Substitutions in a minibinder against DNA polymerase III subunit alpha

The target is bacterial DNA polymerase III subunit alpha, and the sequence used here may represent only one domain.

Target sequence: MSDIKQQLPQINYFQDEDVLHLLISEETESASIEISPNVTAELNAAGELIGVEILNASHYMRDMILEYIQGKLLNLVRNKV

Its binding site is a largely hydrophobic surface of strands, helices and loops. The binder is a helical miniprotein of 93 residues.

Starting binder sequence: SLADLSPEEQFLLLSNELMIETIVKVLKEMLREAEEAGDEGERESTARQIISFLEKQIKNLEAIIKVEDNPKVKEALREFIEFAEEVIKEQKQ

Predicted complex (target, then binder):
């Protein structure tokens, strides 16, 4: 059980700023690129993704939850027949 | 259904799946940009990152399934593993 936290992406939410940070690897950030206005990819020196910063995170999470629920509802309808 | 899970179980399940899906979406956007730029090296590197990331997450999810007592949580995790495997398949041509 103790090792499971280190195997999954870590989530840090900064409530005052409404910012979500997803940590993929603890490597040093060498660069960042703006994927969209609210989403920034954090990269290591090799250009590999090591983190993601999401602004306006509460709206982002709401949209993702809705998409997830819609996918589940579609599967339930298909399986009821 | 999710309604049968404790609030803590619901949060953990959704958080893990949403985070993995978010990271895959970012990687797919990087892939799309490399394709538009004609940067074949970056396209191949990004496709390998999607595969490597998802293979690692599948191992993590399988480990969670082994210790999970709630069969509805297990089933949801297995469905997500199937989704991850389909994304990997798409990257391998």
């Amino acid at each position: 059980m103790s090792d499971i936290k280190q195997q999954l992406p870590q989530i840090n939410y900064f409530q005052d700023e409404d910012v979500l940070h997803l940590l993929i690897s603890e490597e040093t950030e060498s660069a960042s690129i703006e994927i969209s206005p609210n989403v920034t990819a954090e990269l290591n020196a090799a250009g590999e993704l090591i983190g993601v910063e999401i602004l306006n995170a509460s709206h982002y999470m709401r949209d993702m939850i809705l998409e997830y629920i819609q996918g589940k509802l579609l599967n339930l309808v298909r399986n009821k027949v | 259904s999710l309604a049968d899970l404790s609030p803590e179980e619901q949060f953990l399940l959704l958080s893990n799946e949403l985070m993995i899906e978010t990271i895959v979406k970012v990687l797919k956007e990087m892939l799309r940009e490399a394709e538009e730029a004609g940067d074949e090296g970056e396209r191949e590197s990004t496709a390998r990152q999607i595969i490597s990331f998802l293979e690692k997450q599948i191992k993590n999810l399988e480990a969670i399934i082994k210790v999970e007592d709630n069969p509805k949580v297990k089933e949801a995790l297995r469905e997500f593993i199937e989704f991850a495997e389909e994304v990997i398949k798409e990257q391998k041509q």

All structures and effects described here come from computational prediction, not from measurement. Each variant is made from the best design so far, called the incumbent, and compared with it.

1. What does L18H do, given that Leu18 in the binder's first helix rests against target Met64? The modelled interface deteriorates, and the starting design remains the incumbent. The variant cannot be placed reliably, perhaps because a polar imidazole suits this hydrophobic patch poorly.

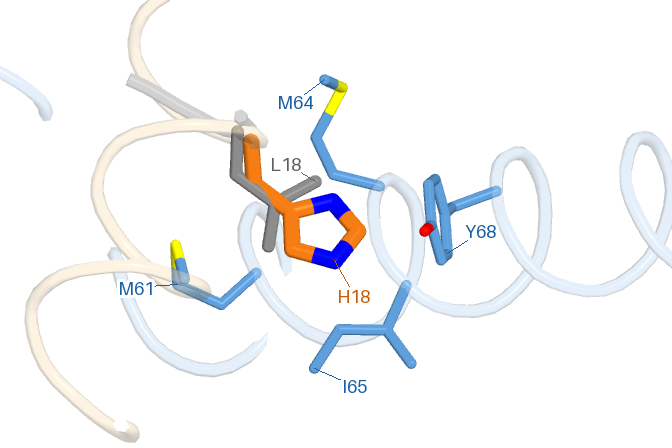
L18H is shown near target Met61, Met64 and Tyr68, with the old side chain gray, the new one orange and target residues blue. Throughout, dashed lines are the polar contacts of just the one model drawn; the text goes by what most predictions agree on, which may be fewer bonds.

2. Binder Met30, in the first helix, grazes target Ile33, Ile35, Ala41, Leu43, Gly47 and Leu49. How does M30Q fare? Predicted affinity falls, and methionine stays. No dependable binding geometry emerges. Glutamine is similar in length, so the likely cost is putting an amide among nonpolar neighbours.

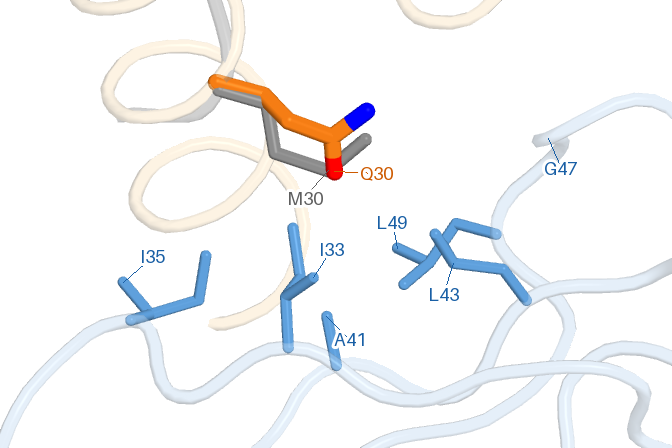
M30Q with target Ile33, Ile35, Leu43 and Leu49.

3. In the binder's second helix, Gln49 lies against target Glu48 and hydrogen-bonds to the backbone of target Leu49. What follows from Q49K? The substitution is predicted to diminish binding and is dropped. The binder's placement becomes uncertain. Despite the nearby negative charge, lysine may be unable to reproduce the amide's hydrogen bond.

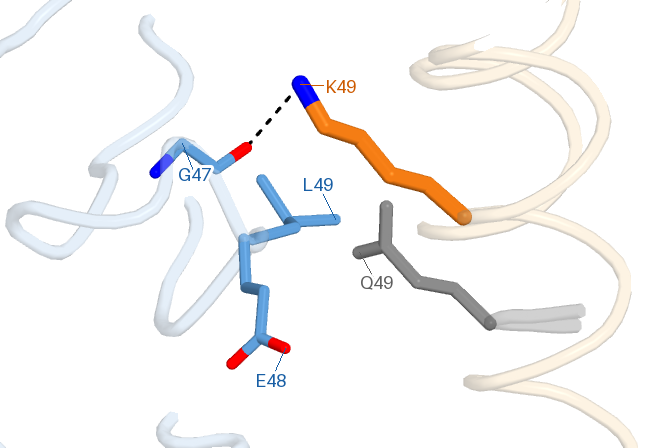
Q49K beside target Gly47, Glu48 and Leu49.

4. What happens with I23W, at a first-helix position where isoleucine touches target loop residues Pro9 and Ile24? Predicted affinity falls, so Ile23 is retained. The complex has no well-defined arrangement, possibly because the broad indole ring is too large for the space.

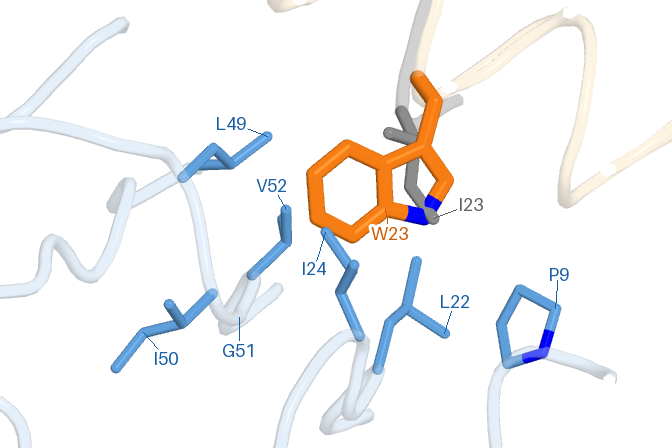
I23W with target Pro9, Ile24, Leu49 and Val52.

5. How does I23Y compare, replacing the same isoleucine against target Pro9 and Ile24? The modelled interface is about as good as before, and the incumbent stands. The binder shifts, with Tyr23 hydrogen-bonding to the backbone of target Leu22 and Gly51 and contacting Ile24, Leu49, Gly51 and Val52. Binder Gln10, Phe11 and Leu14 gain contacts, but binder Thr22 loses its hydrogen bond to target Tyr60, and binder Asn60 leaves target Leu8. The gains and losses may cancel.

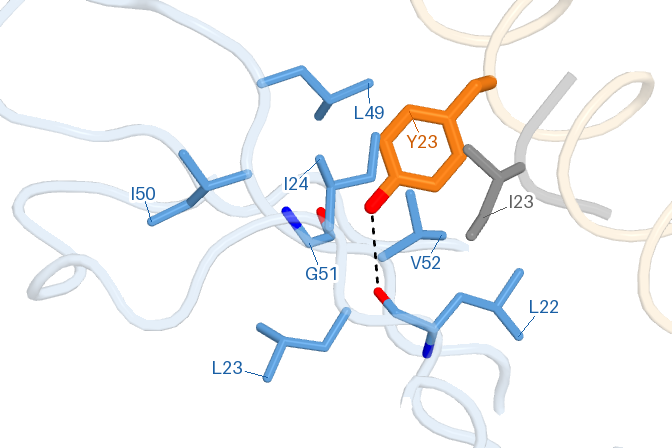
I23Y with target Leu22, Ile24, Gly51 and Val52.

6. Binder Leu27, in the first helix, leans on target Leu49. What is the effect of L27V? The modelled interface deteriorates, and leucine is kept. The variant finds no reliable position on the target. Valine is shorter and less favorable in a helix, and either property could be responsible.

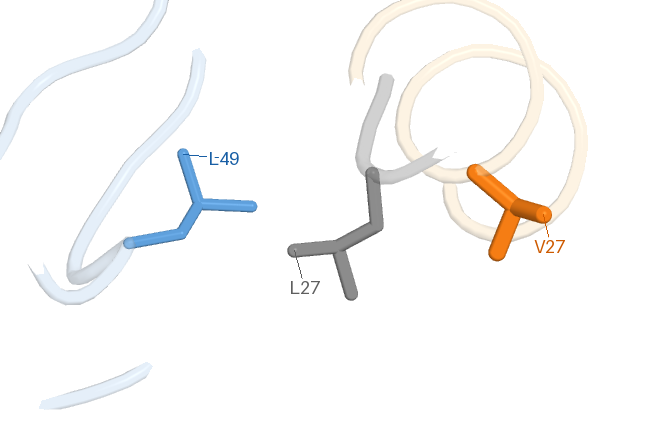
L27V next to target Leu49.

7. What comes of M19Y, where the first-helix methionine sits against target strand residues Ile11 and Leu22? Predicted affinity rises sharply, and this variant becomes the incumbent. Tyr19 keeps both contacts, adds target Pro9 and hydrogen-bonds to the backbone of target Leu23. The binder moves, and its Asn60 loses touch with target Leu8. The ring probably fills the hydrophobic surface more fully while its hydroxyl anchors it to the strand.

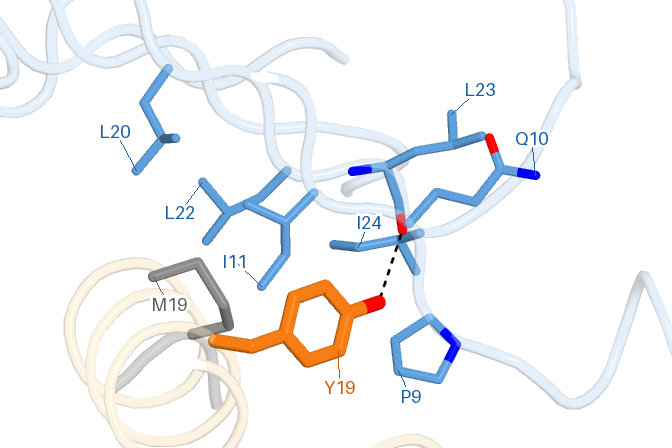
M19Y with target Pro9, Ile11, Leu22 and Leu23.

8. Along the incumbent's first helix, Glu17 has no consistent partner, Thr22 touches target Leu22, Val26 meets target Ile35, Leu49 and Val52, and Met30 meets target Leu43 and Leu49. What does E17Q+T22I+V26L+M30L do? It is predicted to diminish binding greatly and is set aside. No trustworthy arrangement results. Larger side chains at binder positions 22 and 26 might crowd the interface, but no single substitution can be blamed.

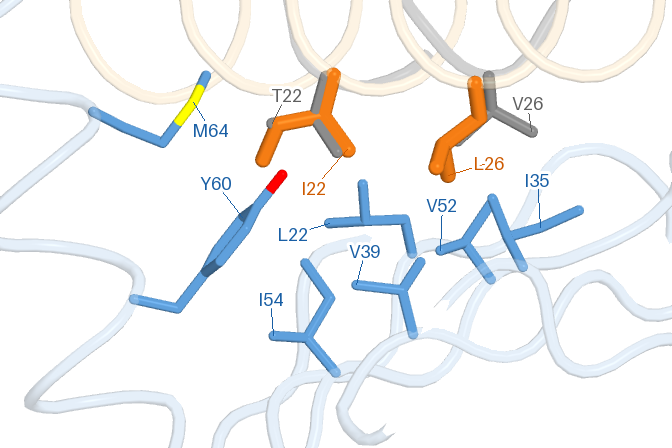
V26L and T22I with target Leu22, Ile35, Val52 and Tyr60.

9. Binder Gln49 still contacts target Glu48 and the backbone of target Leu49. How does Q49T turn out? The modelled interface deteriorates severely, and glutamine stays. Thr49 makes no lasting contact, probably because it is too short to reach the loop. Together with the lysine result, this suggests that both the reach and the amide of glutamine matter.

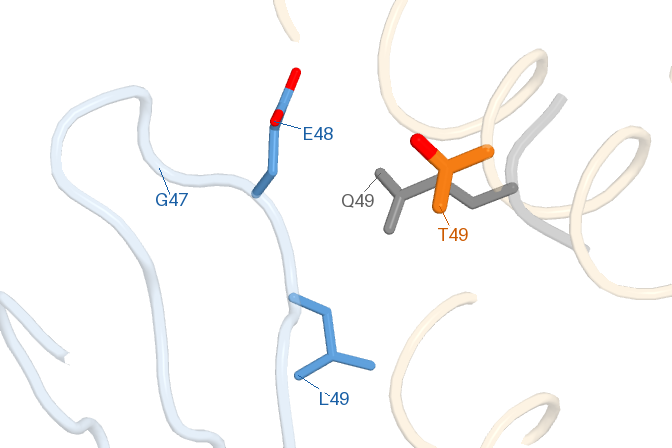
Q49T beside target Gly47, Glu48 and Leu49.

10. Binder Leu18 now lies against target Leu20 and Met61. What does L18I bring? Predicted affinity is essentially unchanged, and the incumbent holds. Ile18 contacts target Met61 and Met64, apparently trading one hydrophobic contact for a comparable one.

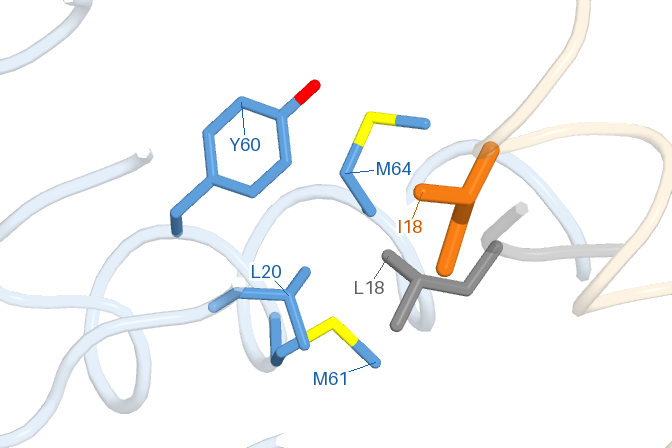
L18I with target Leu20, Met61 and Met64.

11. And what of L18Y, which puts an aromatic ring in place of that leucine against target Leu20 and Met61? Predicted binding stays about level, so Leu18 remains. Tyr18 keeps both partners and also reaches target Leu22. The patch seems to have room for a ring, which points to polarity more than bulk as histidine's difficulty, although histidine was tried in a different background.

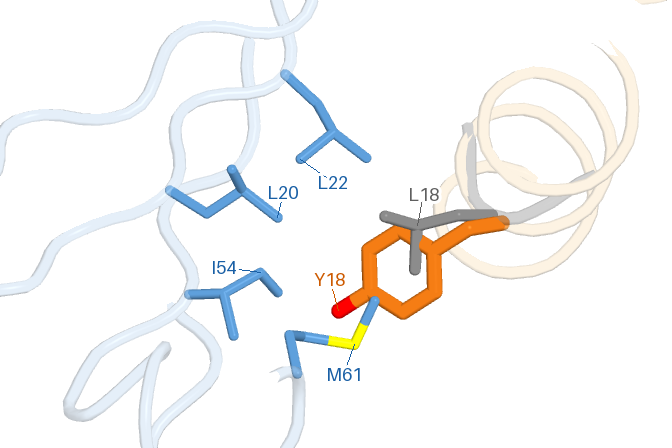
L18Y with target Leu20, Leu22 and Met61.

12. How does L18P fare at this same helical position facing target Leu20 and Met61? Predicted affinity falls steeply, and the substitution is discarded. The binder can no longer be positioned with confidence. Proline lacks the backbone NH needed for helical hydrogen bonding, so it probably distorts the helix as well as removing leucine's packing.

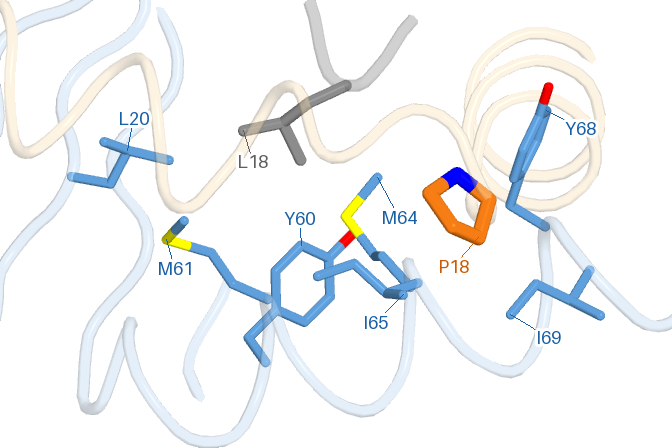
L18P with target Leu20, Tyr60, Met61 and Met64.

13. Binder Ile23 contacts target Leu22 and Ile24, while binder Glu42, in the second helix, brushes target Gly47. Binder Glu17 and Glu44 have no regular partners. What results from E17S+I23T+E42K+E44K? The modelled interface is neither better nor worse, and none of the four is carried forward. In a shifted complex, Ser17 grazes target Met64, Thr23 keeps only target Ile24, Lys42 hydrogen-bonds to the backbone of target Gly47, and Lys44 stays unengaged. Binder Tyr19 and Phe53 also reach target Ile24, so new contacts may offset the smaller residue at position 23.

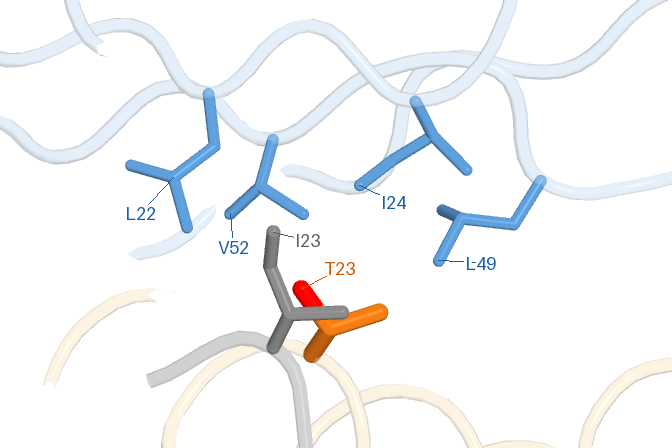
I23T with target Leu22, Ile24, Leu49 and Val52.

14. What does K56H change, given that Lys56 in the binder's second helix only skims target Ile24? Predicted affinity holds steady, as does the incumbent. His56 has no persistent contact, although binder Tyr19 gains one with target Leu23. Position 56 appears to contribute little with either residue.

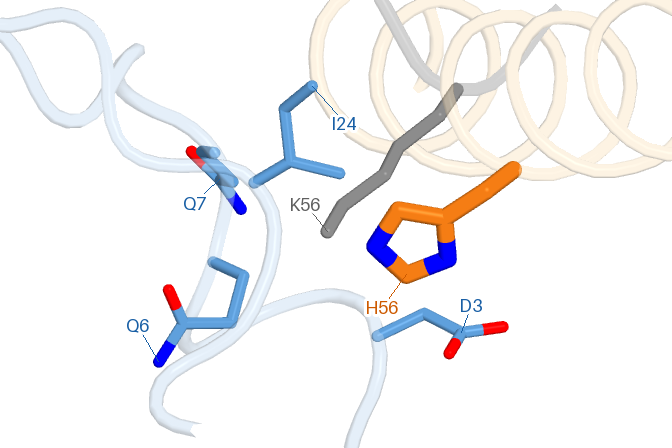
K56H with target Gln6, Gln7 and Ile24.

15. Binder Glu17 has no stable contact in the incumbent. What does E17S do alone? It makes no clear difference to predicted binding and is not adopted. Ser17 lightly touches target Met64 and Leu73, while binder Leu2 gains target Tyr68 and binder Leu18 gains target Leu22. These additions bring no evident benefit, and the glutamate seems dispensable.

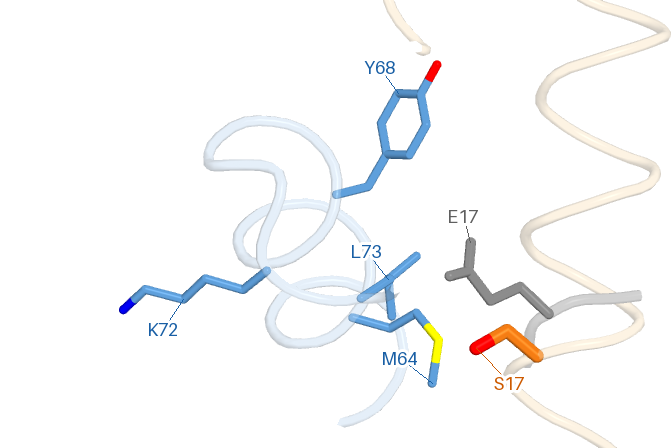
E17S with target Met64, Tyr68 and Leu73.

16. Binder Glu33, late in the first helix, likewise lacks a regular partner. What follows from E33R? The modelled interface improves, making this variant the incumbent. Arg33 hydrogen-bonds to the backbone of target Glu34 and Ile35, and binder Leu14 gains contact with target Tyr68. Arginine's long side chain can donate hydrogen bonds to backbone carbonyls, which glutamate cannot, and this probably explains the gain.

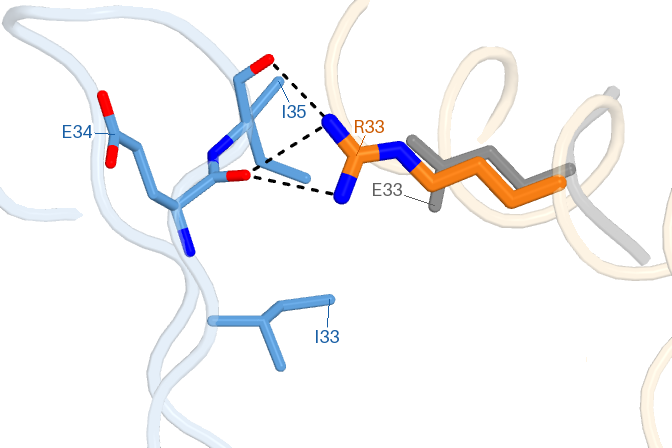
E33R beside target Ile33, Glu34 and Ile35.

17. Binder Glu17 and third-helix Phe80 both rest on target Tyr68 in this incumbent. Binder Glu21 just reaches target Met64, and second-helix Ile64 just reaches target Gln7. How does E17A+E21V+I64L+F80N fare? The combination is predicted to boost binding, and all four substitutions are carried forward. Ala17 keeps target Tyr68, Val21 nestles against target Met64, Leu73 and Val77, Leu64 meets target Ile4, Gln7 and Leu8, and Asn80 grazes target Leu74. Binder Leu18, Lys25 and Val67 gain contacts too, while binder Asn60 loses a hydrogen bond to the backbone of target Gln6. Broader hydrophobic packing is a plausible cause, though the individual contributions cannot be separated.

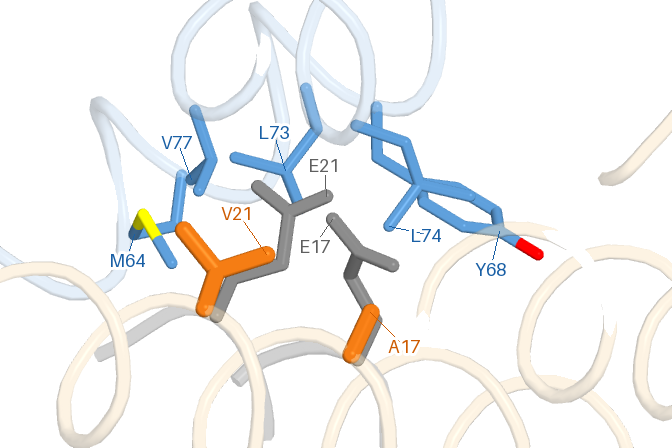
E21V and E17A with target Met64, Tyr68, Leu73 and Val77.

18. In the binder's first helix, Leu13 brushes target Tyr68 and Ala17 sits against it. Binder Val21 contacts target Met64, Leu73 and Val77, and binder Arg33 bonds to the backbone of target Glu34 and Ile35. What is the effect of L13E+A17G+V21I+R33F? Predicted affinity falls, and the incumbent stays. The binder shifts: Glu13 hydrogen-bonds to target Tyr68, Gly17 loses contact, Ile21 keeps only target Met64, and Phe33 touches target Ile35 without arginine's hydrogen bonds. Gains elsewhere include a salt bridge from binder Lys25 to target Glu67, but binder Asn16 loses target Pro9 and binder Leu18 loses target Leu20 and Leu22. The lost bonds and packing probably outweigh the gains, with no one substitution isolated as the cause.

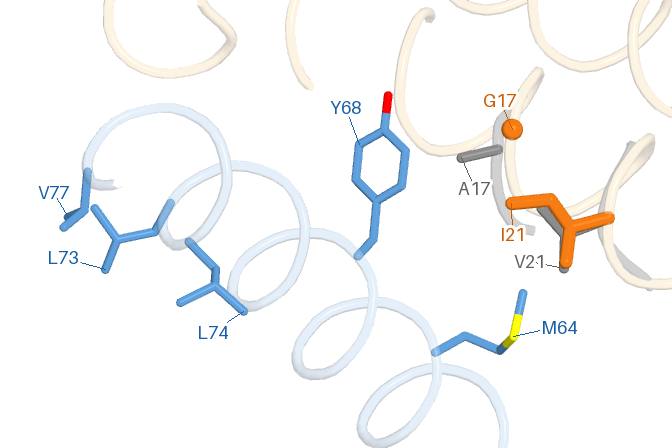
V21I and A17G with target Met64, Tyr68, Leu73 and Val77.

The best design overall is variant 17, which carries E17A+M19Y+E21V+E33R+I64L+F80N relative to the start. Its interface is modelled with confidence, and its predicted binding is far better than that of the starting design.

Final binder sequence: SLADLSPEEQFLLLSNALYIVTIVKVLKEMLRRAEEAGDEGERESTARQIISFLEKQIKNLEALIKVEDNPKVKEALRENIEFAEEVIKEQKQ

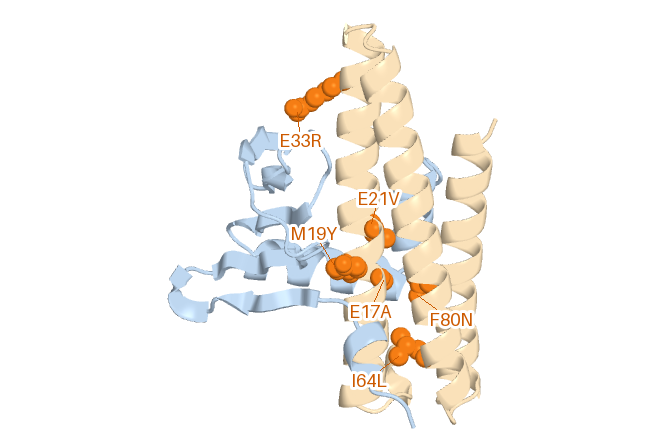
The whole final complex, with the target pale blue, the binder pale orange and side chains that differ from the start as orange spheres.

The predictions favor a binder whose first helix lays a hydrophobic face across the site, secured by hydrogen bonds to the target's backbone. The best-supported anchors are binder Tyr19, which combines ring packing with a bond to target Leu23, binder Arg33, which reaches target Glu34 and Ile35, and binder Gln49, which bonds to target Leu49.

Around these anchors, binder position 18 accepts leucine, isoleucine or tyrosine, position 27 prefers leucine to valine, and position 30 prefers methionine to glutamine. Isoleucine serves at 23, where tyrosine does about as well. Binder Val21 and Leu64 extend nonpolar packing onto the target's helices, though they are supported only as part of a group. The substitutions tried alone at positions 17 and 56 make little difference.

The predictions argue against histidine or proline at binder position 18, tryptophan at 23, and lysine or threonine at 49. They also suggest caution in enlarging binder Thr22 and Val26 or replacing Arg33, although that evidence comes from combined substitutions.